User: I'm looking at a 75-residue minibinder on a surface that seems hard to satisfy. The target offers greasy side chains, such as Met67, Leu71, Ile94, Ile95 and Leu222, but they are mixed with arginines (185, 202, 210, 212, 213) and with acids (Glu68, Glu90, Glu98, Asp205). What does a binder need there?

The target is a two-component system response regulator of the OmpR family, from Salinihabitans flavidus: MAEEHRTRRILVLEDDPKVGALIVEGLREDGYEVVATENCNEAKREFASAAFDLLIIDVLVPDGNGMELALDIRRESDVGIIIITGHGDETDRIIGLELGADDYILKPFRVRELRARVRALLRRMTVAMPNQDEVIREELEFHGFLLDPRRRRVIDPAGQTVSLTTLEFDLLNVLVENRNMVMTRDEISRSMRGERSPIDHRSIDGLISRIRRKLFENGQGLEVIKTIHGRGYILSD
The starting binder is: DGLTEEQKQRLRDLMAELRERVREVGGKSPVLAPVAELLLEYIEYNGIEHMDEHEYDYFADSAEILIRALDERRQ

Structure prediction before any mutation:
């Protein structure tokens, strides 16, 4: 094996010590290293002091808004983020999308639901071992960019890594794998998450807008990733 | 193809209203104001002239929700 699976490290922000203890216990049973914090100041300090694979953030905590913390961290990192929220209101959904959160869990929730979502997200983030029989899938070229599905990275024409969140990478990968084919929002959603946890159509539109801006600074993204009115999106050669 | 002139004007009006709300709250809204600024940047980048109705619905609905949320913080 070229790389070993390492113990994944998770930062948890949850101010209720009973809920926090249940989350920590459940995640440690799955073999993760878990750092638990009860307020935003602790979470900021812990995040700055070590590398994490995933953050789980309760958005309402005593010394600040958990969403503000998530926003600050997202400005400097593409780390996986799962938001725990007490309301499924429209505002939290928009904020989460603009933050590039990777998943949401509504209170009340069962710890086994959280564990399943953590496992699924971390699995999608895992670098895959090369397979000779699948060489055609190692790198995809489009418009001078290189997309590497196994390493989950995108390199621009200047040789620099493009910083994409997990959802942004997954959507771009779907479009590149299906280039020159119109992809409906339903088709994109199913390809990204499968049928169990489809991505909302409005989230697809938001992700497309962010991908365009991240890849192309001058609006050229509209020519590369085209909206086909009434049908969906196409990545054109 | 694309948006009607009424839809385009509606989105321009929403953008102007959202910009005003962001300016009015200043630093008092450390989450909503930055999120609104990002939404405005994405609308400007994607260009109203190029949107389909699904993209319009996303941007217009999001702007309306954020305007309402910013108004509630002030009242």
């Amino acid at each position: 094996m070229a790389e070993e699976h390492r113990t994944r490290r998770i930062l948890v922000l949850e101010d209720d010590p009973k809920v926090g203890a249940l989350i920590v216990e459940g995640l440690r049973e799955d073999g993760y290293e878990v750092v638990a914090t009860e307020n935003c100041n602790e979470a900021k300090r812990e995040f700055a002091s070590a590398a994490f694979d995933l953050l789980i953030i309760d958005v309402l905590v005593p010394d600040g808004n958990g969403m503000e913390l998530a926003l600050d961290i997202r400005r400097e990192s593409d780390v996986g983020i799962i938001i725990i929220t007490g309301h499924g209101d429209e505002t939290d959904r928009i904020i989460g999308l603009e933050l590039g959160a990777d998943d949401y869990i509504l209170k009340p929730f069962r710890v086994r639901e959280l564990r399943a979502r953590v496992r699924a997200l971390l699995r999608r983030m895992t670098v895959a071992m090369p397979n000779q029989d699948e060489v055609i899938r190692e790198e995809l070229e489009f418009h001078g960019f290189l997309l590497d599905p196994r390493r989950r990275r995108v390199i621009d024409p200047a040789g620099q890594t493009v910083s994409l969140t997990t959802l942004e990478f997954d959507l771009l990968n779907v479009l590149v794998e299906n280039r020159n084919m119109v992809m409906t929002r339903d088709e994109i959603s199913r390809s990204m998450r499968g049928e169990r946890s489809p991505i909302d159509h409005r989230s697809i539109d938001g992700l497309i807008s962010r991908i365009r801006r991240k890849l192309f600074e001058n609006g050229q993204g509209l020519e590369v990733i085209k909206t086909i009115h009434g049908r969906g999106y196409i990545l054109s050669d | 193809d694309g948006l009607t002139e009424e839809q385009k004007q509606r989105l321009r009006d929403l953008m102007a209203e959202l910009r005003e709300r962001v300016r009015e709250v200043g630093g008092k809204s450390p989450v909503l104001a930055p999120v609104a600024e990002l939404l405005l940047e994405y609308i400007e980048y994607n260009g109203i002239e190029h949107m389909d109705e699904h993209e319009y619905d996303y941007f217009a609905d999001s702007a309306e929700i954020l305007i309402r949320a910013l108004d509630e913080r002030r009242q």

Advisor: It needs nonpolar side chains over the greasy patches and acids facing the arginines, without bringing like charges together. In the starting model, helix 2 of the binder lays Val31, Leu32 and Val35 near Ile95, and helix 3 places Ser62, Ile65 and Leu66 around Ile94. Binder acids Glu41, Asp52, Glu55 and Asp61 pair with target arginines 213, 185, 212 and 202. All structures and binding effects discussed here are computed predictions; none has been measured.

User: Let's start in the middle of helix 2, with tyrosine 42 to aspartate. What happens?

Advisor: Computed binding stays about the same, so the starting design remains the parent. Tyr42 lies against the target's Arg210 and Arg213. Asp42 instead forms a salt bridge with Arg213 and a hydrogen bond to Ser209, but it also sits near Glu98, another acid. A likely reading is that the new charge pairing is offset by the lost aromatic packing and the nearby like charge.

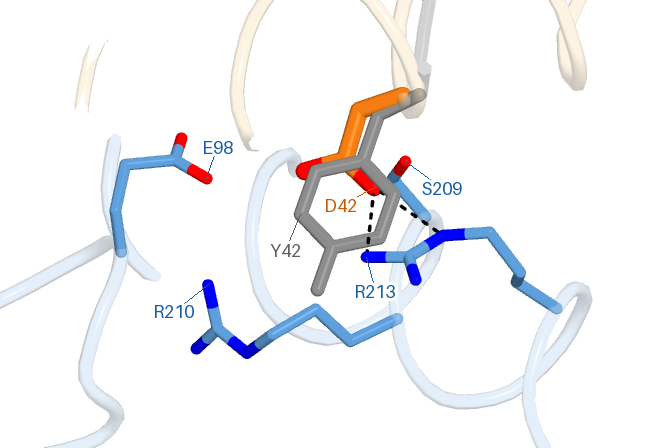
Tyrosine 42 to aspartate on the binder, with target residues Glu98, Ser209, Arg210 and Arg213. Here and below, any dashes link polar atoms that lie close in one sampled model; the text goes by what most predictions agree on, which may be fewer bonds.

User: Next, a double mutation: proline 30 to arginine, just before helix 2, with histidine 54 to asparagine at the start of helix 3.

Advisor: The pair is predicted to be tolerated, with no real change, and the parent stays. Pro30 touches the target's Glu68; Arg30 keeps that contact and adds a salt bridge to the same acid. Asn54 still rests on Arg185, as His54 does. The extra salt bridge brings no visible gain, perhaps because it lies at the exposed edge of the interface, though a double mutation can't show what each change does alone.

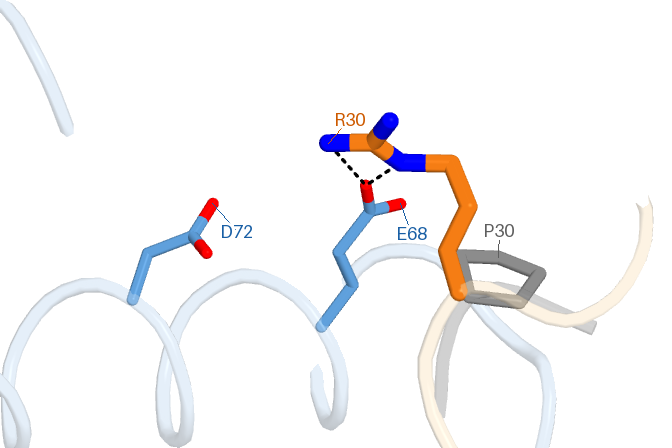
Proline 30 to arginine on the binder, with target residues Glu68 and Asp72.

User: And histidine 54 to glutamine, on its own?

Advisor: The calculation is neutral here as well, and the parent is unchanged. Gln54 keeps the packing on the target's Arg185 and gains a hydrogen bond to it. Meanwhile the binder's Glu55 comes close to Asp205, a like-charge contact that may cancel the benefit.

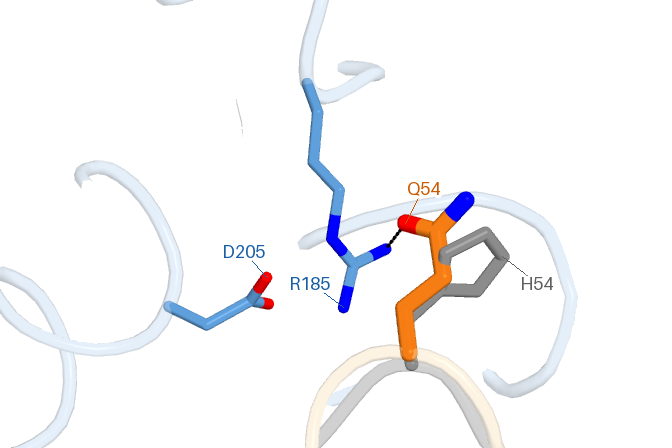
Histidine 54 to glutamine on the binder, with target residues Arg185 and Asp205.

User: What about proline 30 to arginine again, this time with aspartate 52 to arginine in the loop between helices 2 and 3?

Advisor: This design is strongly disfavored by the calculation, and the parent stays. In the parent, Asp52 forms a salt bridge with the target's Arg185 and packs on Thr227 and His229. The model of the variant is too uncertain to give contacts. Since arginine 30 was tolerated in the earlier pair, suspicion falls on position 52, where a positive charge would replace an acid facing Arg185. Neither mutation was tried alone, however, so that remains an inference.

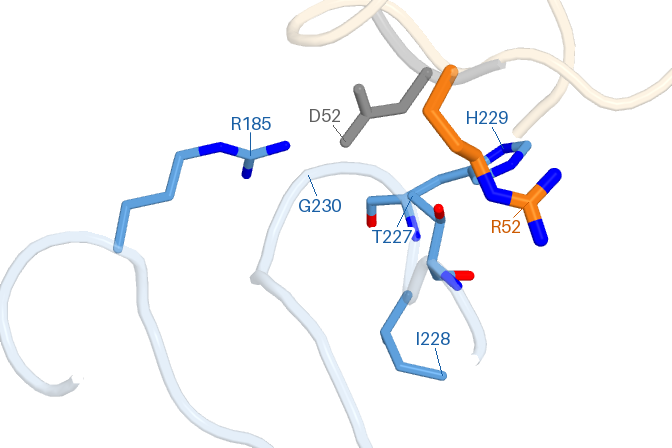
Aspartate 52 to arginine, laid onto the parent's pose, with target residues Arg185, Thr227, Ile228, His229 and Gly230.

User: Back to position 42, then. How does tyrosine 42 to leucine do?

Advisor: Computed binding goes up, and this design becomes the parent. Leu42 still packs on Arg210 and Arg213 and now also reaches Ser209. A compact nonpolar side chain seems to suit this spot, probably by settling against the uncharged parts of those arginines. Unlike aspartate, leucine puts no negative charge near Glu98.

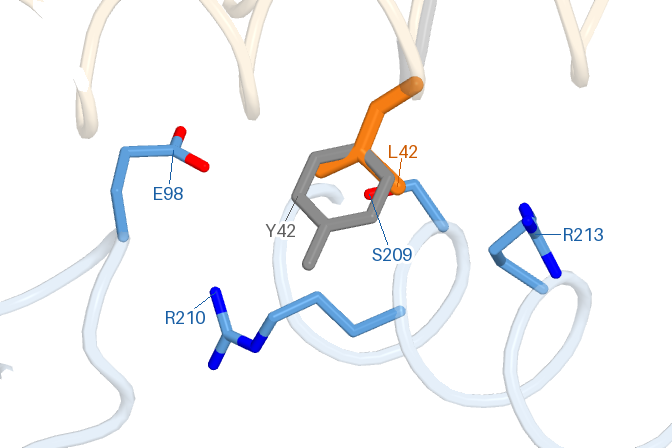
Tyrosine 42 to leucine on the binder, with target residues Glu98, Ser209, Arg210 and Arg213.

User: With leucine 42 in place, consider asparagine 46 to tyrosine on helix 2 together with glutamate 55 to asparagine on helix 3. Both residues contact Arg212.

Advisor: The predicted effect is negative, and the leucine 42 design remains the parent. Asn46 packs on the target's Ser209 and Leu222 and hydrogen-bonds to Arg212; Tyr46 keeps the bond and the Leu222 contact but loses Ser209. Glu55 has a salt bridge to Arg212 and hydrogen bonds to Thr227 and Tyr233. Asn55 keeps only hydrogen bonds, to Ser209 and Arg212. The binder also shifts on the surface, losing contacts at Glu68. Loss of the acid at 55 is a plausible cause, but the larger side chain at 46 could contribute too.

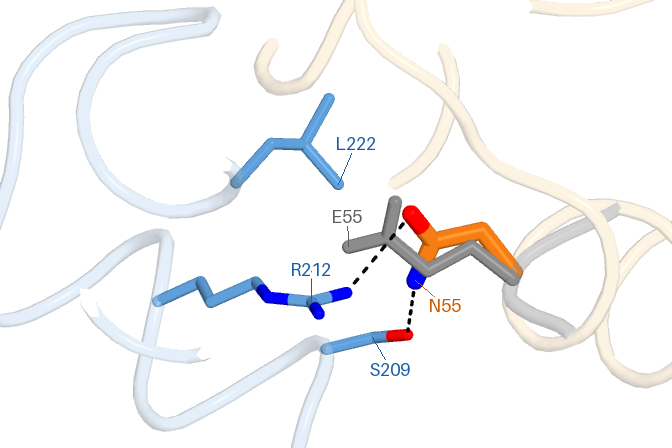
Glutamate 55 to asparagine, with the parent binder laid onto the new pose and target residues Ser209, Arg212 and Leu222.

User: Would glutamate 55 to glutamine, alone, be gentler? It keeps the length and removes only the charge.

Advisor: It is still predicted to impair binding, so the parent stays. Gln55 holds on to Thr227 and keeps its packing on Tyr233, but it loses the salt bridge to Arg212 and the hydrogen bond to Tyr233. Because this is a single mutation with the shape nearly unchanged, the lost negative charge is the likeliest reason.

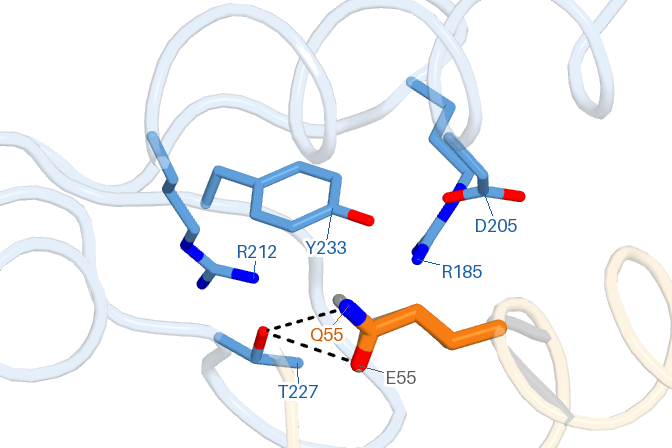
Glutamate 55 to glutamine on the binder, with target residues Arg185, Asp205, Arg212, Thr227 and Tyr233.

User: Now glutamate 41 to lysine on helix 2, paired with leucine 66 to alanine on helix 3.

Advisor: Computed binding drops sharply, and the parent stays. Glu41 has a salt bridge with the target's Arg213, and Leu66 packs on Ile94. No reliable contacts can be read from the variant's model. Lysine would face an arginine and alanine would fill less of the greasy patch, so either change could hurt; the pair can't separate them.

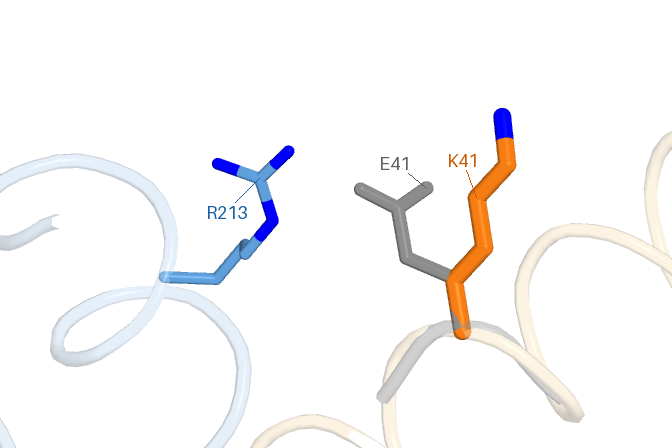
Glutamate 41 to lysine, laid onto the parent's pose, with target residue Arg213.

User: Then glutamate 41 to arginine, with glutamate 55 to aspartate. The second keeps its charge.

Advisor: This one is also predicted to be highly damaging, and the parent is kept. Again the model is too unsure to supply contacts. Asp55 is still an acid but is shorter, so it may not reach Arg212 as Glu55 does. At 41, a positive side chain again replaces the partner of Arg213. Both designs with a positive residue at 41 fare very badly, which fits charge repulsion, yet each carries a second mutation.

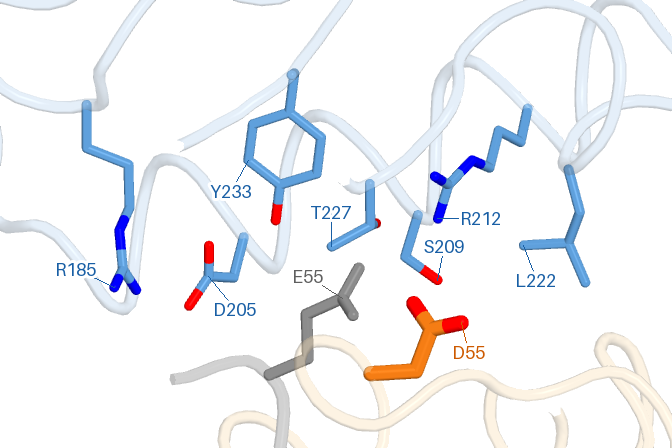
Glutamate 55 to aspartate on the binder, with target residues Arg185, Asp205, Ser209, Arg212, Leu222, Thr227 and Tyr233.

User: Methionine 51 to isoleucine looks milder. It is in the loop after helix 2, at the margin of the interface.

Advisor: Even so, the calculation disfavors it, and the parent stays. Both Met51 and Ile51 make only marginal contact with the target's His229. The one listed change is that the binder's Glu55 now touches Asp205. The contacts don't really explain the loss.

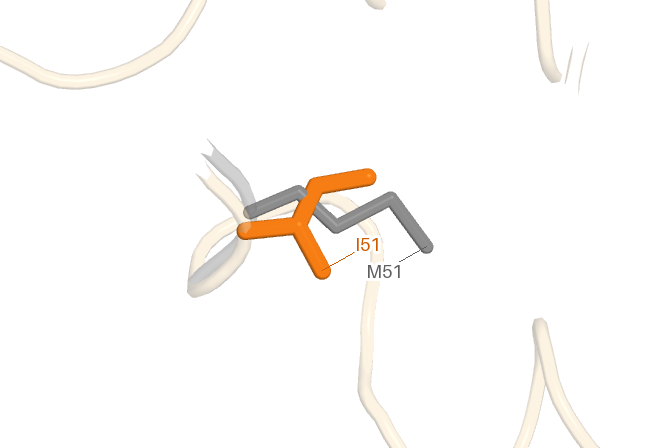
Methionine 51 to isoleucine on the binder, with no target residue close enough to be drawn.

User: Positions 46 and 55 again: asparagine 46 to glutamate, with glutamate 55 to alanine. That moves the acid from one helix to the other.

Advisor: The pair is predicted to be advantageous and becomes the new parent, on top of leucine 42. Glu46 forms a salt bridge with Arg212, taking over the role of Glu55, and hydrogen-bonds to Ser209. Ala55 simply rests against Asp205. There are costs: His50 loses its contact with Leu222, and Asp61 its salt bridge with Arg202. One inference is that Arg212 is served well by an acid from helix 2, while alanine removes a negative charge from the neighborhood of Asp205. How much each mutation contributes is unknown.

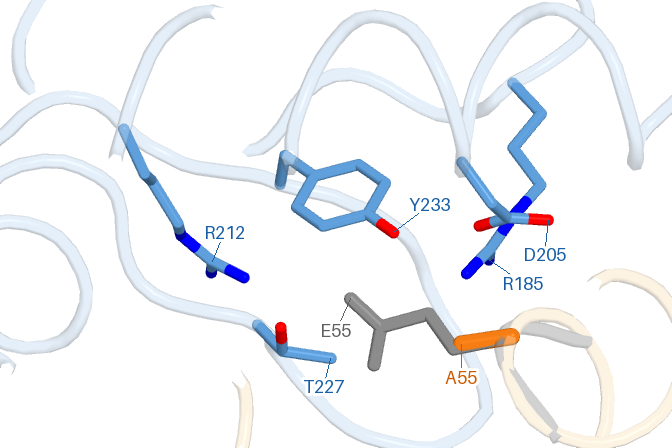
Glutamate 55 to alanine on the binder, with target residues Arg185, Asp205, Arg212, Thr227 and Tyr233.

User: With glutamate 46 and alanine 55 now in the parent, what does leucine 38 to arginine do? Leu38 is on helix 2, beside the target's Glu98.

Advisor: Computed binding goes down, so the parent stays. An arginine might be expected to pair with Glu98, but the model shows no such contact. Instead, Leu38's packing on Glu98 is gone and Arg38 lies close to Arg213, a like charge that probably accounts for some of the loss. Glu46, Ala55 and Ala69 each lose a packing contact too.

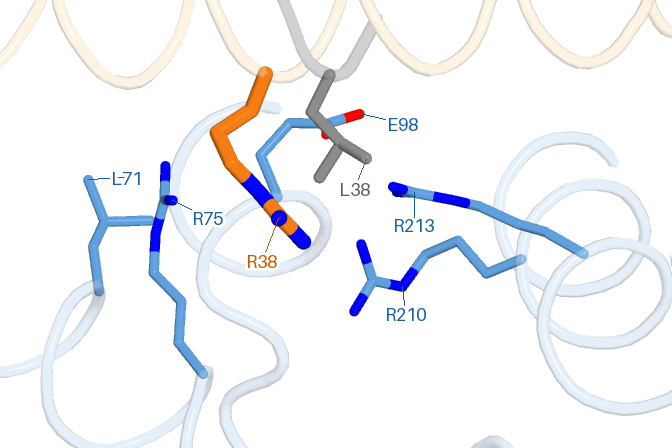
Leucine 38 to arginine on the binder, with target residues Leu71, Arg75, Glu98, Arg210 and Arg213.

User: And valine 35 to isoleucine, a slightly larger greasy residue on the same helix?

Advisor: It makes no clear difference to computed binding, and valine stays in the parent. Val35 packs on the target's Ile95 and Glu98; Ile35 keeps both and reaches Leu71. The added bulk is accommodated, but the extra contact seems to be worth little.

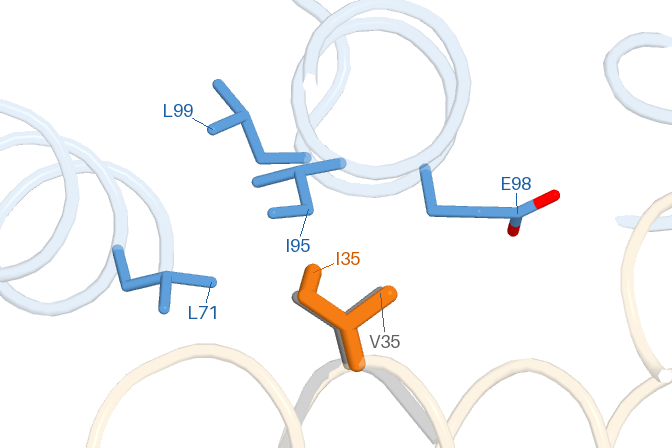
Valine 35 to isoleucine on the binder, with target residues Leu71, Ile95, Glu98 and Leu99.

User: How about glutamate 44 to aspartate with tyrosine 45 to valine? Tyr45 seems to have many contacts to lose.

Advisor: The design is favored by the calculation nonetheless, and it becomes the parent. Tyr45's side chain hydrogen-bonds to the backbone of Arg212, Phe216 and Gly221 and packs on several residues there, whereas Val45 packs only on Arg213. Position 44 has no steady contact with the target before or after. Elsewhere, Leu42 gains a backbone hydrogen bond to Ser209 and His50 regains Leu222. Those gains look small beside what is lost, so the contacts leave the improvement largely unexplained, and it can't be assigned to either mutation.

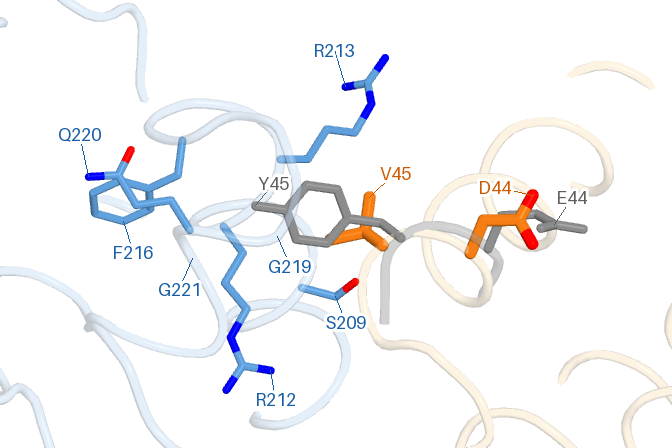
Tyrosine 45 to valine and glutamate 44 to aspartate on the binder, with target residues Ser209, Arg212, Arg213, Phe216, Gly219, Gln220 and Gly221.

User: In that new parent, try valine 35 to isoleucine again, now with histidine 50 to asparagine in the loop after helix 2.

Advisor: The two together are predicted to be tolerated, with no meaningful shift, and the parent stays. Ile35 keeps Ile95 and Glu98 and adds Leu99. Asn50 retains the packing on Leu222 and the backbone hydrogen bond to His229. That bond comes from the binder's backbone, which may be why changing the side chain matters little.

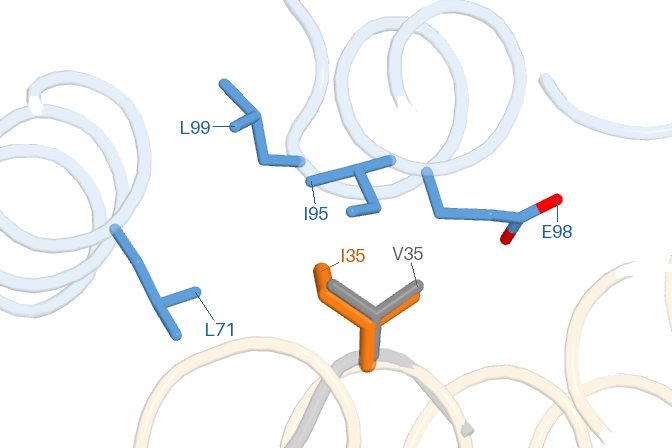
Valine 35 to isoleucine on the binder, with target residues Leu71, Ile95, Glu98 and Leu99.

User: Next, leucine 38 to tyrosine with phenylalanine 59 to glutamate on helix 3.

Advisor: The predicted effect is strongly negative, and the parent is retained. Tyr38 still touches Glu98 and adds Leu71 and Arg75, but the whole binder shifts, and Pro30 and Val31 lose Glu68. Phe59 makes only slight contact with the target, while Glu59 lies near Glu98, acid against acid. That repulsion may contribute, though the bulkier residue at 38 could equally be involved.

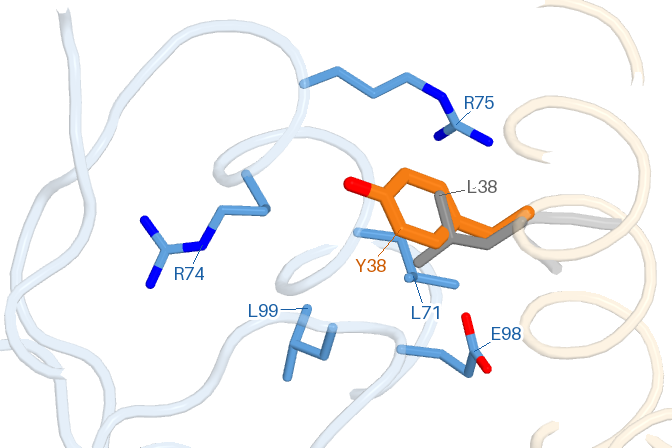
Leucine 38 to tyrosine, with the parent binder laid onto the new pose and target residues Leu71, Arg74, Arg75, Glu98 and Leu99.

User: So which design stands best overall?

Advisor: The one with leucine 42, aspartate 44, valine 45, glutamate 46 and alanine 55. Its computed binding is far better than the starting design's, and its interface is modelled with confidence. Whether it binds in reality is unknown.

The best design is: DGLTEEQKQRLRDLMAELRERVREVGGKSPVLAPVAELLLELIDVEGIEHMDEHAYDYFADSAEILIRALDERRQ

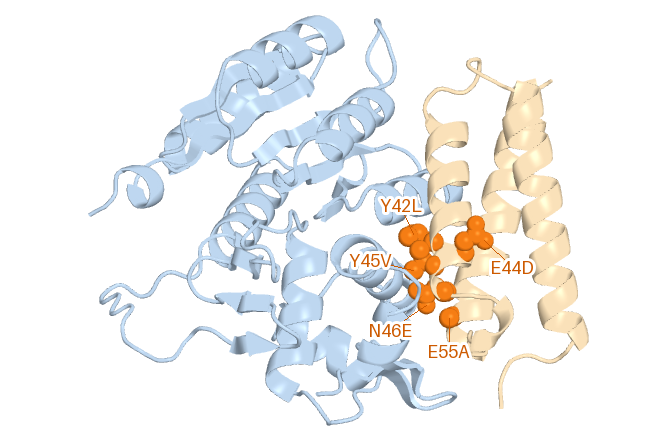
The whole complex, with the target in pale blue, the binder in pale orange, and the side chains that differ from the start as orange spheres.

User: What should I take from this about what the target wants from a binder?

Advisor: The predictions favor a nonpolar core flanked by well-placed acids. On helix 2, Val31, Leu32, Val35 and Leu38 cover the area around Ile95 and Glu98; on helix 3, Ile65 and Leu66 cover Ile94. Position 35 accepts valine or isoleucine. Leucine is the safer choice at 38, since arginine alone impairs predicted binding and tyrosine does badly in a pair. At 42, leucine is favored over tyrosine, and aspartate is merely neutral.

The arginines call for acids: Glu41 toward Arg213, Asp52 toward Arg185, and one toward Arg212. That last acid can come from position 55, where glutamine alone is worse, or from Glu46 with alanine at 55. Positive residues at 41 or 52 are best avoided, though they were tried only in pairs.

Positions 30, 50 and 54 look forgiving, while Met51 is better left alone for reasons the contacts don't reveal. Valine 45 is favored alongside aspartate 44, a reminder that more contacts do not guarantee better predicted binding.